User: What is the target, and where does the binder sit on it?

Advisor: The target is a DUF806 family protein from Lactobacillaceae. The site spans several strands, their neighbouring loops and part of a helix, with a mix of nonpolar, polar and charged side chains.

User: These are the sequences, starting from a minibinder of 79 residues.

Target: MENIKAVKEVLDNMDVLKQIEKRIFLYSIPDEVKPDSNITDILLEESESQPANYGDSEFKDYSESIDVSIFYAIKLPMKMTKLEILLQQCLMVNGFYIQKSNAHYFDPDTKQAIKTLTITRTQDLEQLL

Starting binder: FSGLSQVQRLHLLQRNGPHLPEEFRRKVAEFNEILFRKRDDGEELTPEEKRMIELIYLAIAEGDRAAYDRVMAYLRRVL

Structure prediction before any mutation:
């Protein structure tokens, strides 16, 4: 399974995310989808991918990174920090280590807090081929 | 703001922001936390705060030097 689809599956089954109203998008948010102050939007985007685990003039693994962008609803039923800690812990349990976690950004148009992070999973080539 | 989508604006901010001076990035982060607290508490933003939000975007996304200088003068004064 591609890493981006695997991340979506993890998010779809994550208990903390079931407590909020959300929309999860792969690759892009369609132009016709407008921000809604009551819905948290989560965008997954492909990032860097590269060979890993070199040896004997070969590589044995492949590393893929996913950019996760969270556009928080204005009225979130829990602290953003609580959601983010639980989300990152669940991703790590599922094999996605946190490569980068950015500070919150304020969107002047929508008034939303925006969180971005980059997650990475390295897989054996046999799993991908 | 411009005709860009929310995601397009985010990408500009992410691409340009890390290259701005450390003091700017740190003070903007502190300012953003104040904005989030006011939003959560239902406190209205001042006209000056609203103006700074616009100037911060111009400084980051468009490289506007005048906007950058005004933001730094403000944030050094209030933070």
């Amino acid at each position: 399974m591609e890493n981006i689809k695997a991340v979506k599956e993890v998010l779809d089954n994550m208990d903390v995310l079931k407590q909020i109203e959300k929309r999860i998008f792969l690759y892009s948010i369609p132009d016709e989808v407008k921000p809604d102050s009551n819905i948290t939007d989560i965008l997954l985007e492909e990032s860097e991918s590269q060979p890993a685990n070199y040896g004997d003039s070969e590589f044995k693994d492949y590393s893929e990174s996913i950019d996760v962008s969270i556009f928080y609803a204005i009225k979130l039923p829990m602290k953003m920090t609580k959601l983010e800690i639980l989300l990152q812990q669940c991703l790590m349990v599922n094999g996605f280590y946190i490569q980068k976690s950015n500070a919150h950004y304020f969107d002047p148009d929508t008034k939303q807090a925006i969180k971005t992070l980059t997650i990475t999973r390295t897989q054996d080539l046999e799993q991908l081929l | 703001f411009s005709g860009l989508s929310q995601v397009q604006r985010l990408h500009l901010l992410q691409r340009n922001g890390p290259h701005l001076p450390e003091e700017f990035r740190r003070k903007v982060a502190e300012f953003n936390e104040i904005l989030f607290r006011k939003r959560d508490d239902g406190e209205e933003l001042t006209p000056e705060e609203k103006r700074m939000i616009e100037l911060i975007y111009l400084a980051i996304a468009e490289g506007d030097r005048a906007a950058y200088d005004r933001v730094m003068a403000y944030l050094r004064r209030v933070l």

How are the designs compared?

Advisor: Each is made from the parent, the best design so far, and judged against it. The structures and the shifts in binding are computed predictions, with no measurement to confirm them.

User: Binder L13, in helix 1, rests against target Y105. What does L13Q do?

Advisor: It comes out behind in the prediction, so the parent stays. No reliable bound arrangement emerges, but a polar amide is plausibly a poorer partner than leucine for the tyrosine ring.

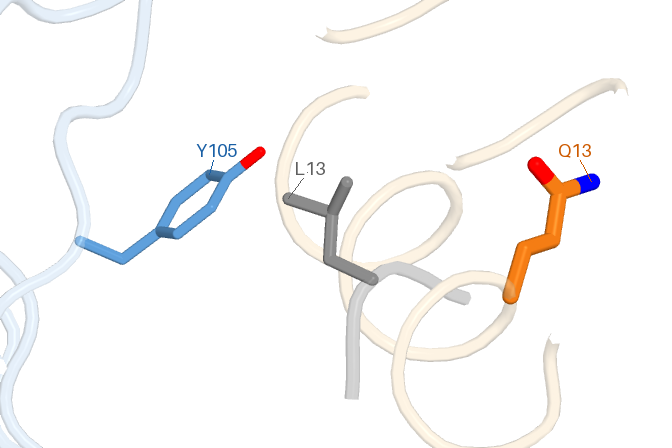
L13Q is overlaid on the parent's pose near target Y105, with the old side chain gray, the new one orange and target residues blue. Dashes in these pictures mark polar contacts in a single prediction; a bond that most other predictions lack is treated as absent in the text.

User: What about H11Y+L13Q? Binder H11, also in helix 1, hydrogen-bonds to target E45, and L13 has that contact with target Y105.

Advisor: The pair is expected to reduce affinity and is dropped. Again the binder cannot be placed with confidence. Tyrosine may not reproduce histidine's hydrogen bond, but L13Q already falls behind alone, so the effect of H11Y is unresolved.

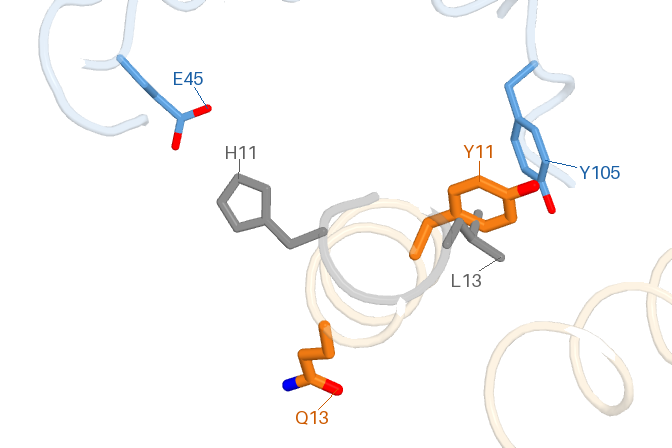
H11Y+L13Q is overlaid on the parent's pose, with target E45 and Y105.

User: Binder R9, in helix 1, forms salt bridges with target D107 and D109. How does R9E fare?

Advisor: It is far less likely to bind, by the model, and R9 stays. There is no dependable pose to inspect. The likely cause is that a negative charge now faces an acidic target loop, turning attraction into repulsion.

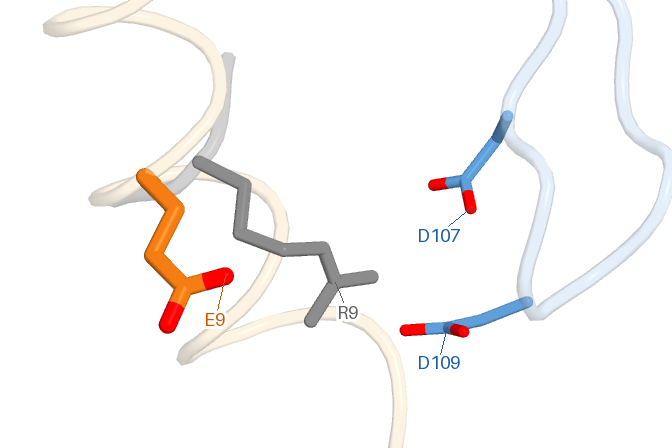
R9E is overlaid on the parent's pose, with target D107 and D109.

User: And E33K? Binder E33, in helix 2, only grazes target H104.

Advisor: The prediction is about level, so the parent is unchanged. The lysine finds no lasting partner, while binder F36 picks up contact with target M80. Charge seems to matter little at this position.

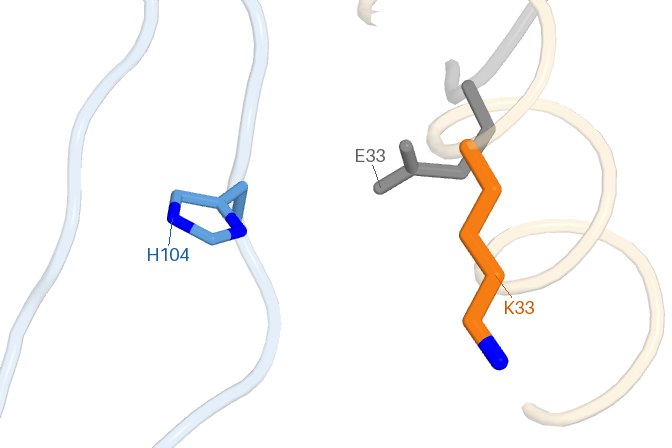
E33K is shown with target H104.

User: Binder L10, in helix 1, lies against target F71, I114 and T116. What happens with L10D?

Advisor: It is expected to reduce affinity sharply and is discarded. The model settles on no trustworthy pose. Those strand residues form a largely nonpolar patch, where a short, charged aspartate would probably lose leucine's packing and pay a cost for shedding water.

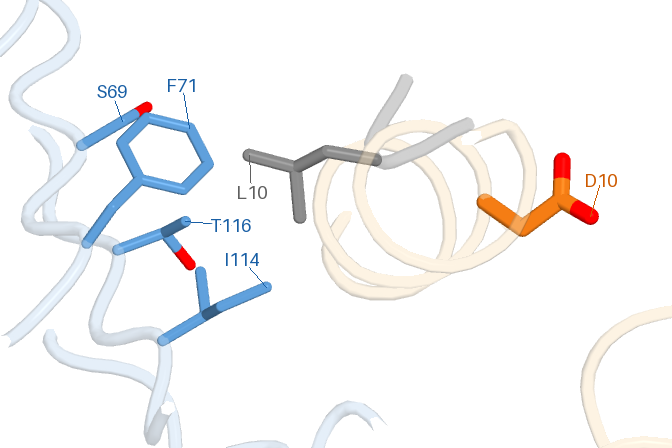
L10D is shown with target S69, F71, I114 and T116.

User: Binder H19, in helix 1, has no consistent contact with the target. What does H19Q do?

Advisor: It comes out ahead in the prediction and becomes the parent. The glutamine makes no stable contact either. Elsewhere, binder Q14 now meets target Y105, binder F36 meets target M80, and binder R39 hydrogen-bonds to the backbone of target A73. The effect may be indirect, though the contacts do not show how it arises.

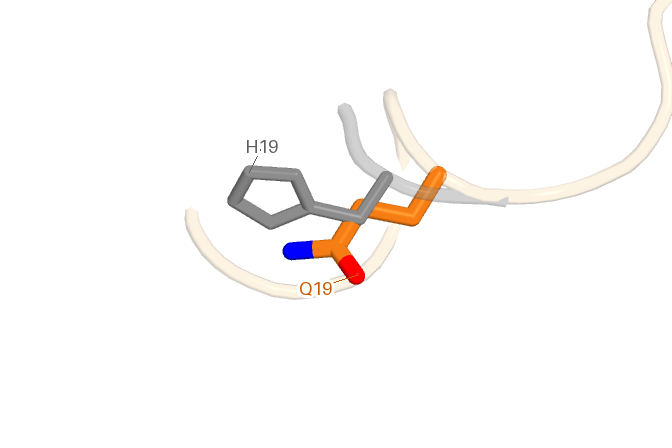
H19Q is shown, with no target residue near enough to draw.

User: Binder Q6, in helix 1, touches target F71 and D107 and hydrogen-bonds to target D107, T110 and Q112. How about Q6N?

Advisor: That design falls far behind in the prediction and is not kept. Asparagine only brushes those partners and target P35. Binder L10 and Q14 also lose target Y105, and binder R39 loses target F106. The amide is the same but the side chain is one carbon shorter, which suggests that reach matters here.

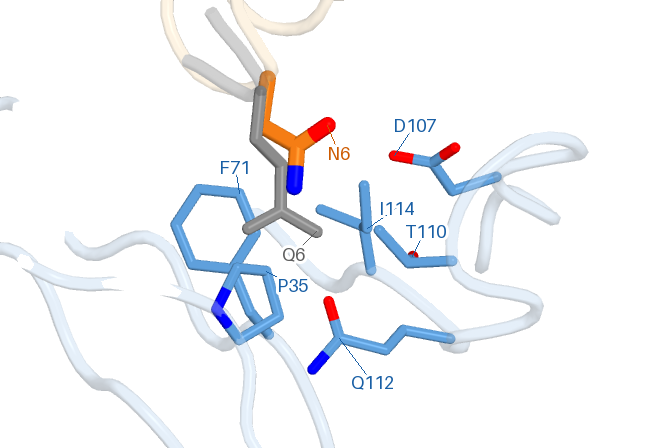
Q6N is shown with target P35, F71, D107, T110, Q112 and I114.

User: Next to it, binder V7 sits against target I29 and L43. What comes of V7E?

Advisor: By the model, it is less likely to bind, so valine stays. Glutamate touches target S28 and L43 but lies near the negative charge of target E45. Binder Q14 gains packing against target T116 and loses target Y105, while binder L10 loses target Y105 and I114. Repulsion and a poorer nonpolar fit probably unsettle the helix's seating.

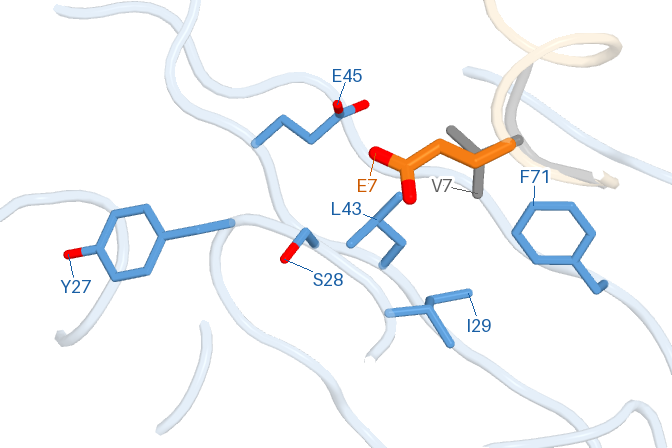
V7E is shown with target Y27, S28, I29, L43, E45 and F71.

User: Back at binder Q6, with its packing against target F71 and hydrogen bonds to target D107, T110 and Q112, what does Q6R do?

Advisor: This substitution is expected to enhance affinity, and it joins H19Q in the parent. Arginine keeps the contact with target F71 and the bond to target Q112, reaches target P35, and forms a salt bridge with target D41. Its length and new charge pairing appear to outweigh both the lost hydrogen bonds and the nearby positive charge of target R23.

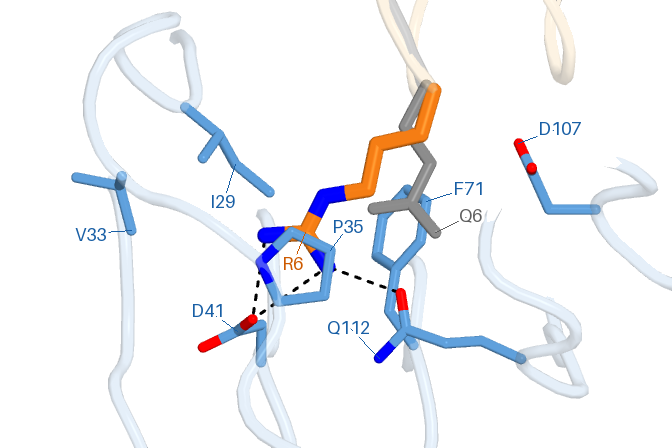
Q6R is shown with target I29, V33, P35, D41, F71, D107 and Q112.

User: Binder S5, in the loop before helix 1, makes only glancing contact with target D31. What about S5A?

Advisor: It comes out far behind in the prediction, and serine is retained. Alanine has no regular target partner, and the binder adopts a different pose. A serine just before a helix can cap it through its hydroxyl, so a structural role is possible, but the target contacts alone do not explain the drop.

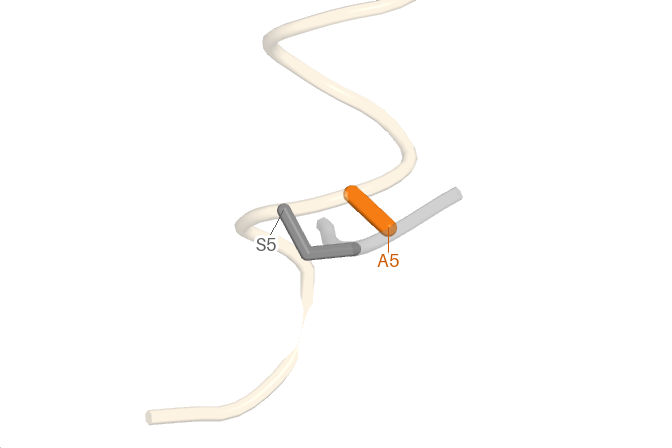
S5A is shown with the parent binder overlaid on the new pose and no target residue near enough to draw.

User: Binder L4, in that loop, and Q8, in helix 1, both lack stable target contacts. How does L4P+Q8E fare?

Advisor: The design is far more likely to bind, by the model, and both substitutions are carried forward. Neither new residue engages the target consistently. Binder R6 now packs against target D41, and binder E33 rests on target H104 and hydrogen-bonds to its backbone. Meanwhile binder V7 loses target F71, binder L10 loses target T116, and binder R9 loses its salt bridge to target D109.

These exchanges do not clearly explain so large a gain. Proline might stiffen the loop, and glutamate might stabilize the start of the helix, but neither can be credited separately.

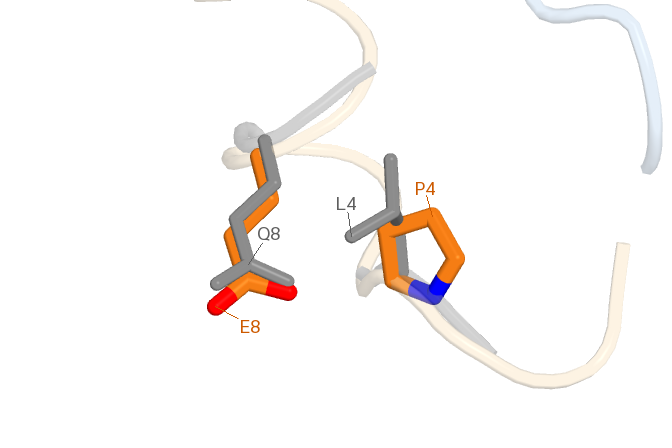
L4P+Q8E is shown, with no target residue near enough to draw.

User: Binder D40, in helix 2, touches target K79 and M80, and hydrogen-bonds to the backbones of target M80 and T81 and to the T81 side chain. What does D40M do?

Advisor: Predicted affinity is about unchanged, so D40 stays. Methionine gives up the hydrogen bonds and lies against target L76 and T81. The contacts that binder V7, R9 and L10 lost in the previous design also return. These gains may offset the missing polar bonds.

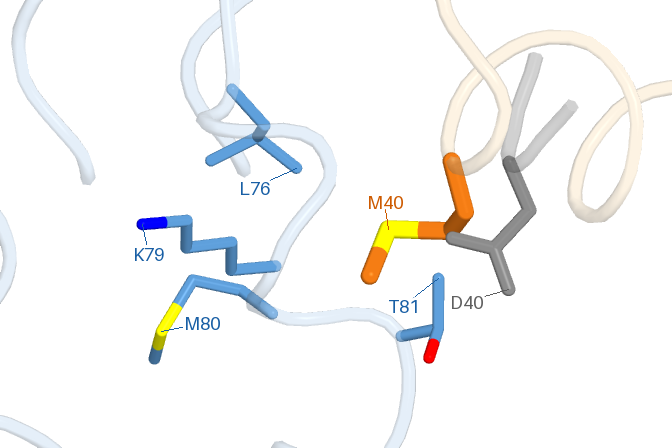
D40M is shown with target L76, K79, M80 and T81.

User: Binder F1, in the opening loop, leans on target P108 and D109. What about F1E?

Advisor: It comes out roughly even in the prediction and is not adopted. Glutamate holds no target contact, while binder R9 regains its salt bridge with target D109. The terminal ring may contribute little, or the restored bridge may compensate.

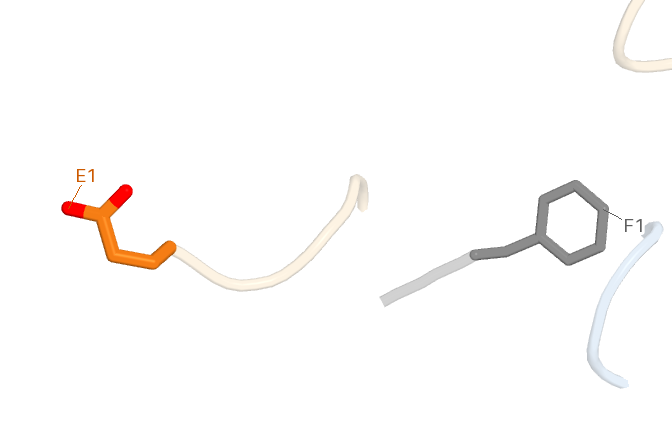
F1E is shown with the parent binder overlaid on the new pose and no target residue near enough to draw.

User: Binder E33 now packs against target H104 and hydrogen-bonds to its backbone and side chain. How does E33D do?

Advisor: By the model, it is about as likely to bind, and the parent stands. The shorter aspartate keeps none of those contacts. They therefore seem dispensable, and are unlikely to explain the gain from L4P+Q8E.

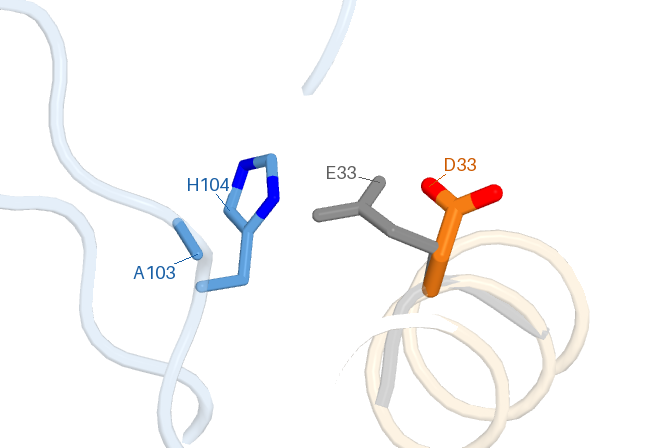
E33D is shown with target A103 and H104.

User: What happens with S5Q+I53V? Binder S5 skims target D31, and binder I53, in helix 3, lies against target F106 and K111.

Advisor: Together they are expected to reduce affinity greatly, so neither is kept. Glutamine has no lasting target contact, and the smaller valine touches target P108 instead of isoleucine's partners. Binder F1 and R9 lose target P108, and binder R6 loses its packing against target D41. New contacts form between binder P4 and target D31, binder Q14 and target T116, and binder R39 and the backbone of target A73.

S5A makes the loss of serine a plausible cause, but poorer packing at position 53 could contribute too, and this design cannot separate them.

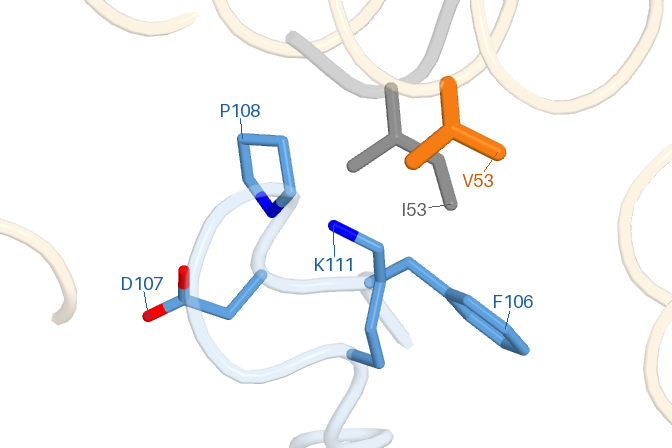
The I53V substitution is shown with target F106, D107, P108 and K111.

User: And F1I, replacing the binder ring that rests on target P108 and D109?

Advisor: Little change in affinity is expected, and F1 remains. Isoleucine makes no persistent target contact. With both an acidic and a nonpolar replacement tolerated, the ring appears to matter little.

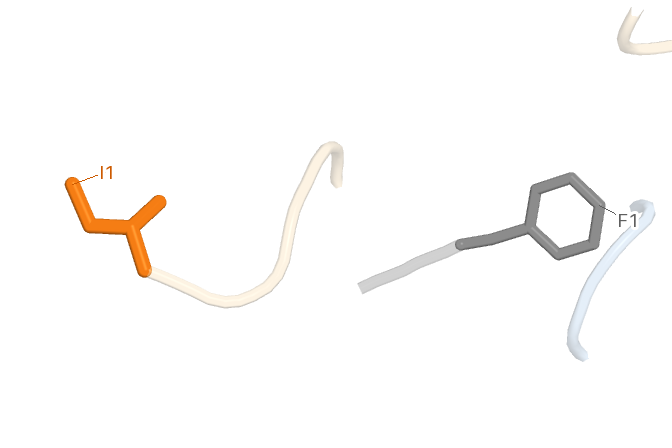
F1I is shown with the parent binder overlaid on the new pose and no target residue near enough to draw.

User: Which design is best overall?

Advisor: The one carrying L4P+Q6R+Q8E+H19Q. It comes out far ahead of the start in the prediction, and its interface is modelled with confidence.

Final binder: FSGPSRVERLHLLQRNGPQLPEEFRRKVAEFNEILFRKRDDGEELTPEEKRMIELIYLAIAEGDRAAYDRVMAYLRRVL

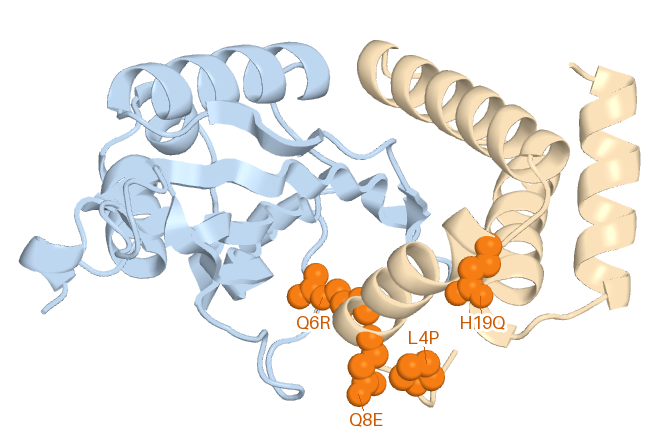
The whole final complex is shown with the target pale blue, the binder pale orange and the side chains that differ from the start as orange spheres.

User: What does this target want from a binder?

Advisor: The predictions favor a helix 1 that combines nonpolar packing with well-placed positive charges. Binder position 6 does best with a long side chain, arginine reaching target D41 while lying against target F71. Binder R9 suits the acidic loop around target D107. Nonpolar side chains are favored at binder V7, against target I29 and L43, at binder L10, against target F71, Y105 and I114, and at binder L13, against target Y105.

Binder L35, F36 and I53 cover target F106, binder H11 and Q14 hydrogen-bond to target E45 and T116 respectively, and binder D41 and E54 pair with target K79 and K111. No design isolates what each of these is worth. Away from close contact, the predictions favor keeping binder S5, Q19, and P4 together with E8, while binder positions 1, 33 and 40 tolerate the replacements tried.

They argue against acidic residues at binder positions 7, 9 and 10, a shorter side chain at 6, a polar amide at 13, and replacing the serine just before helix 1.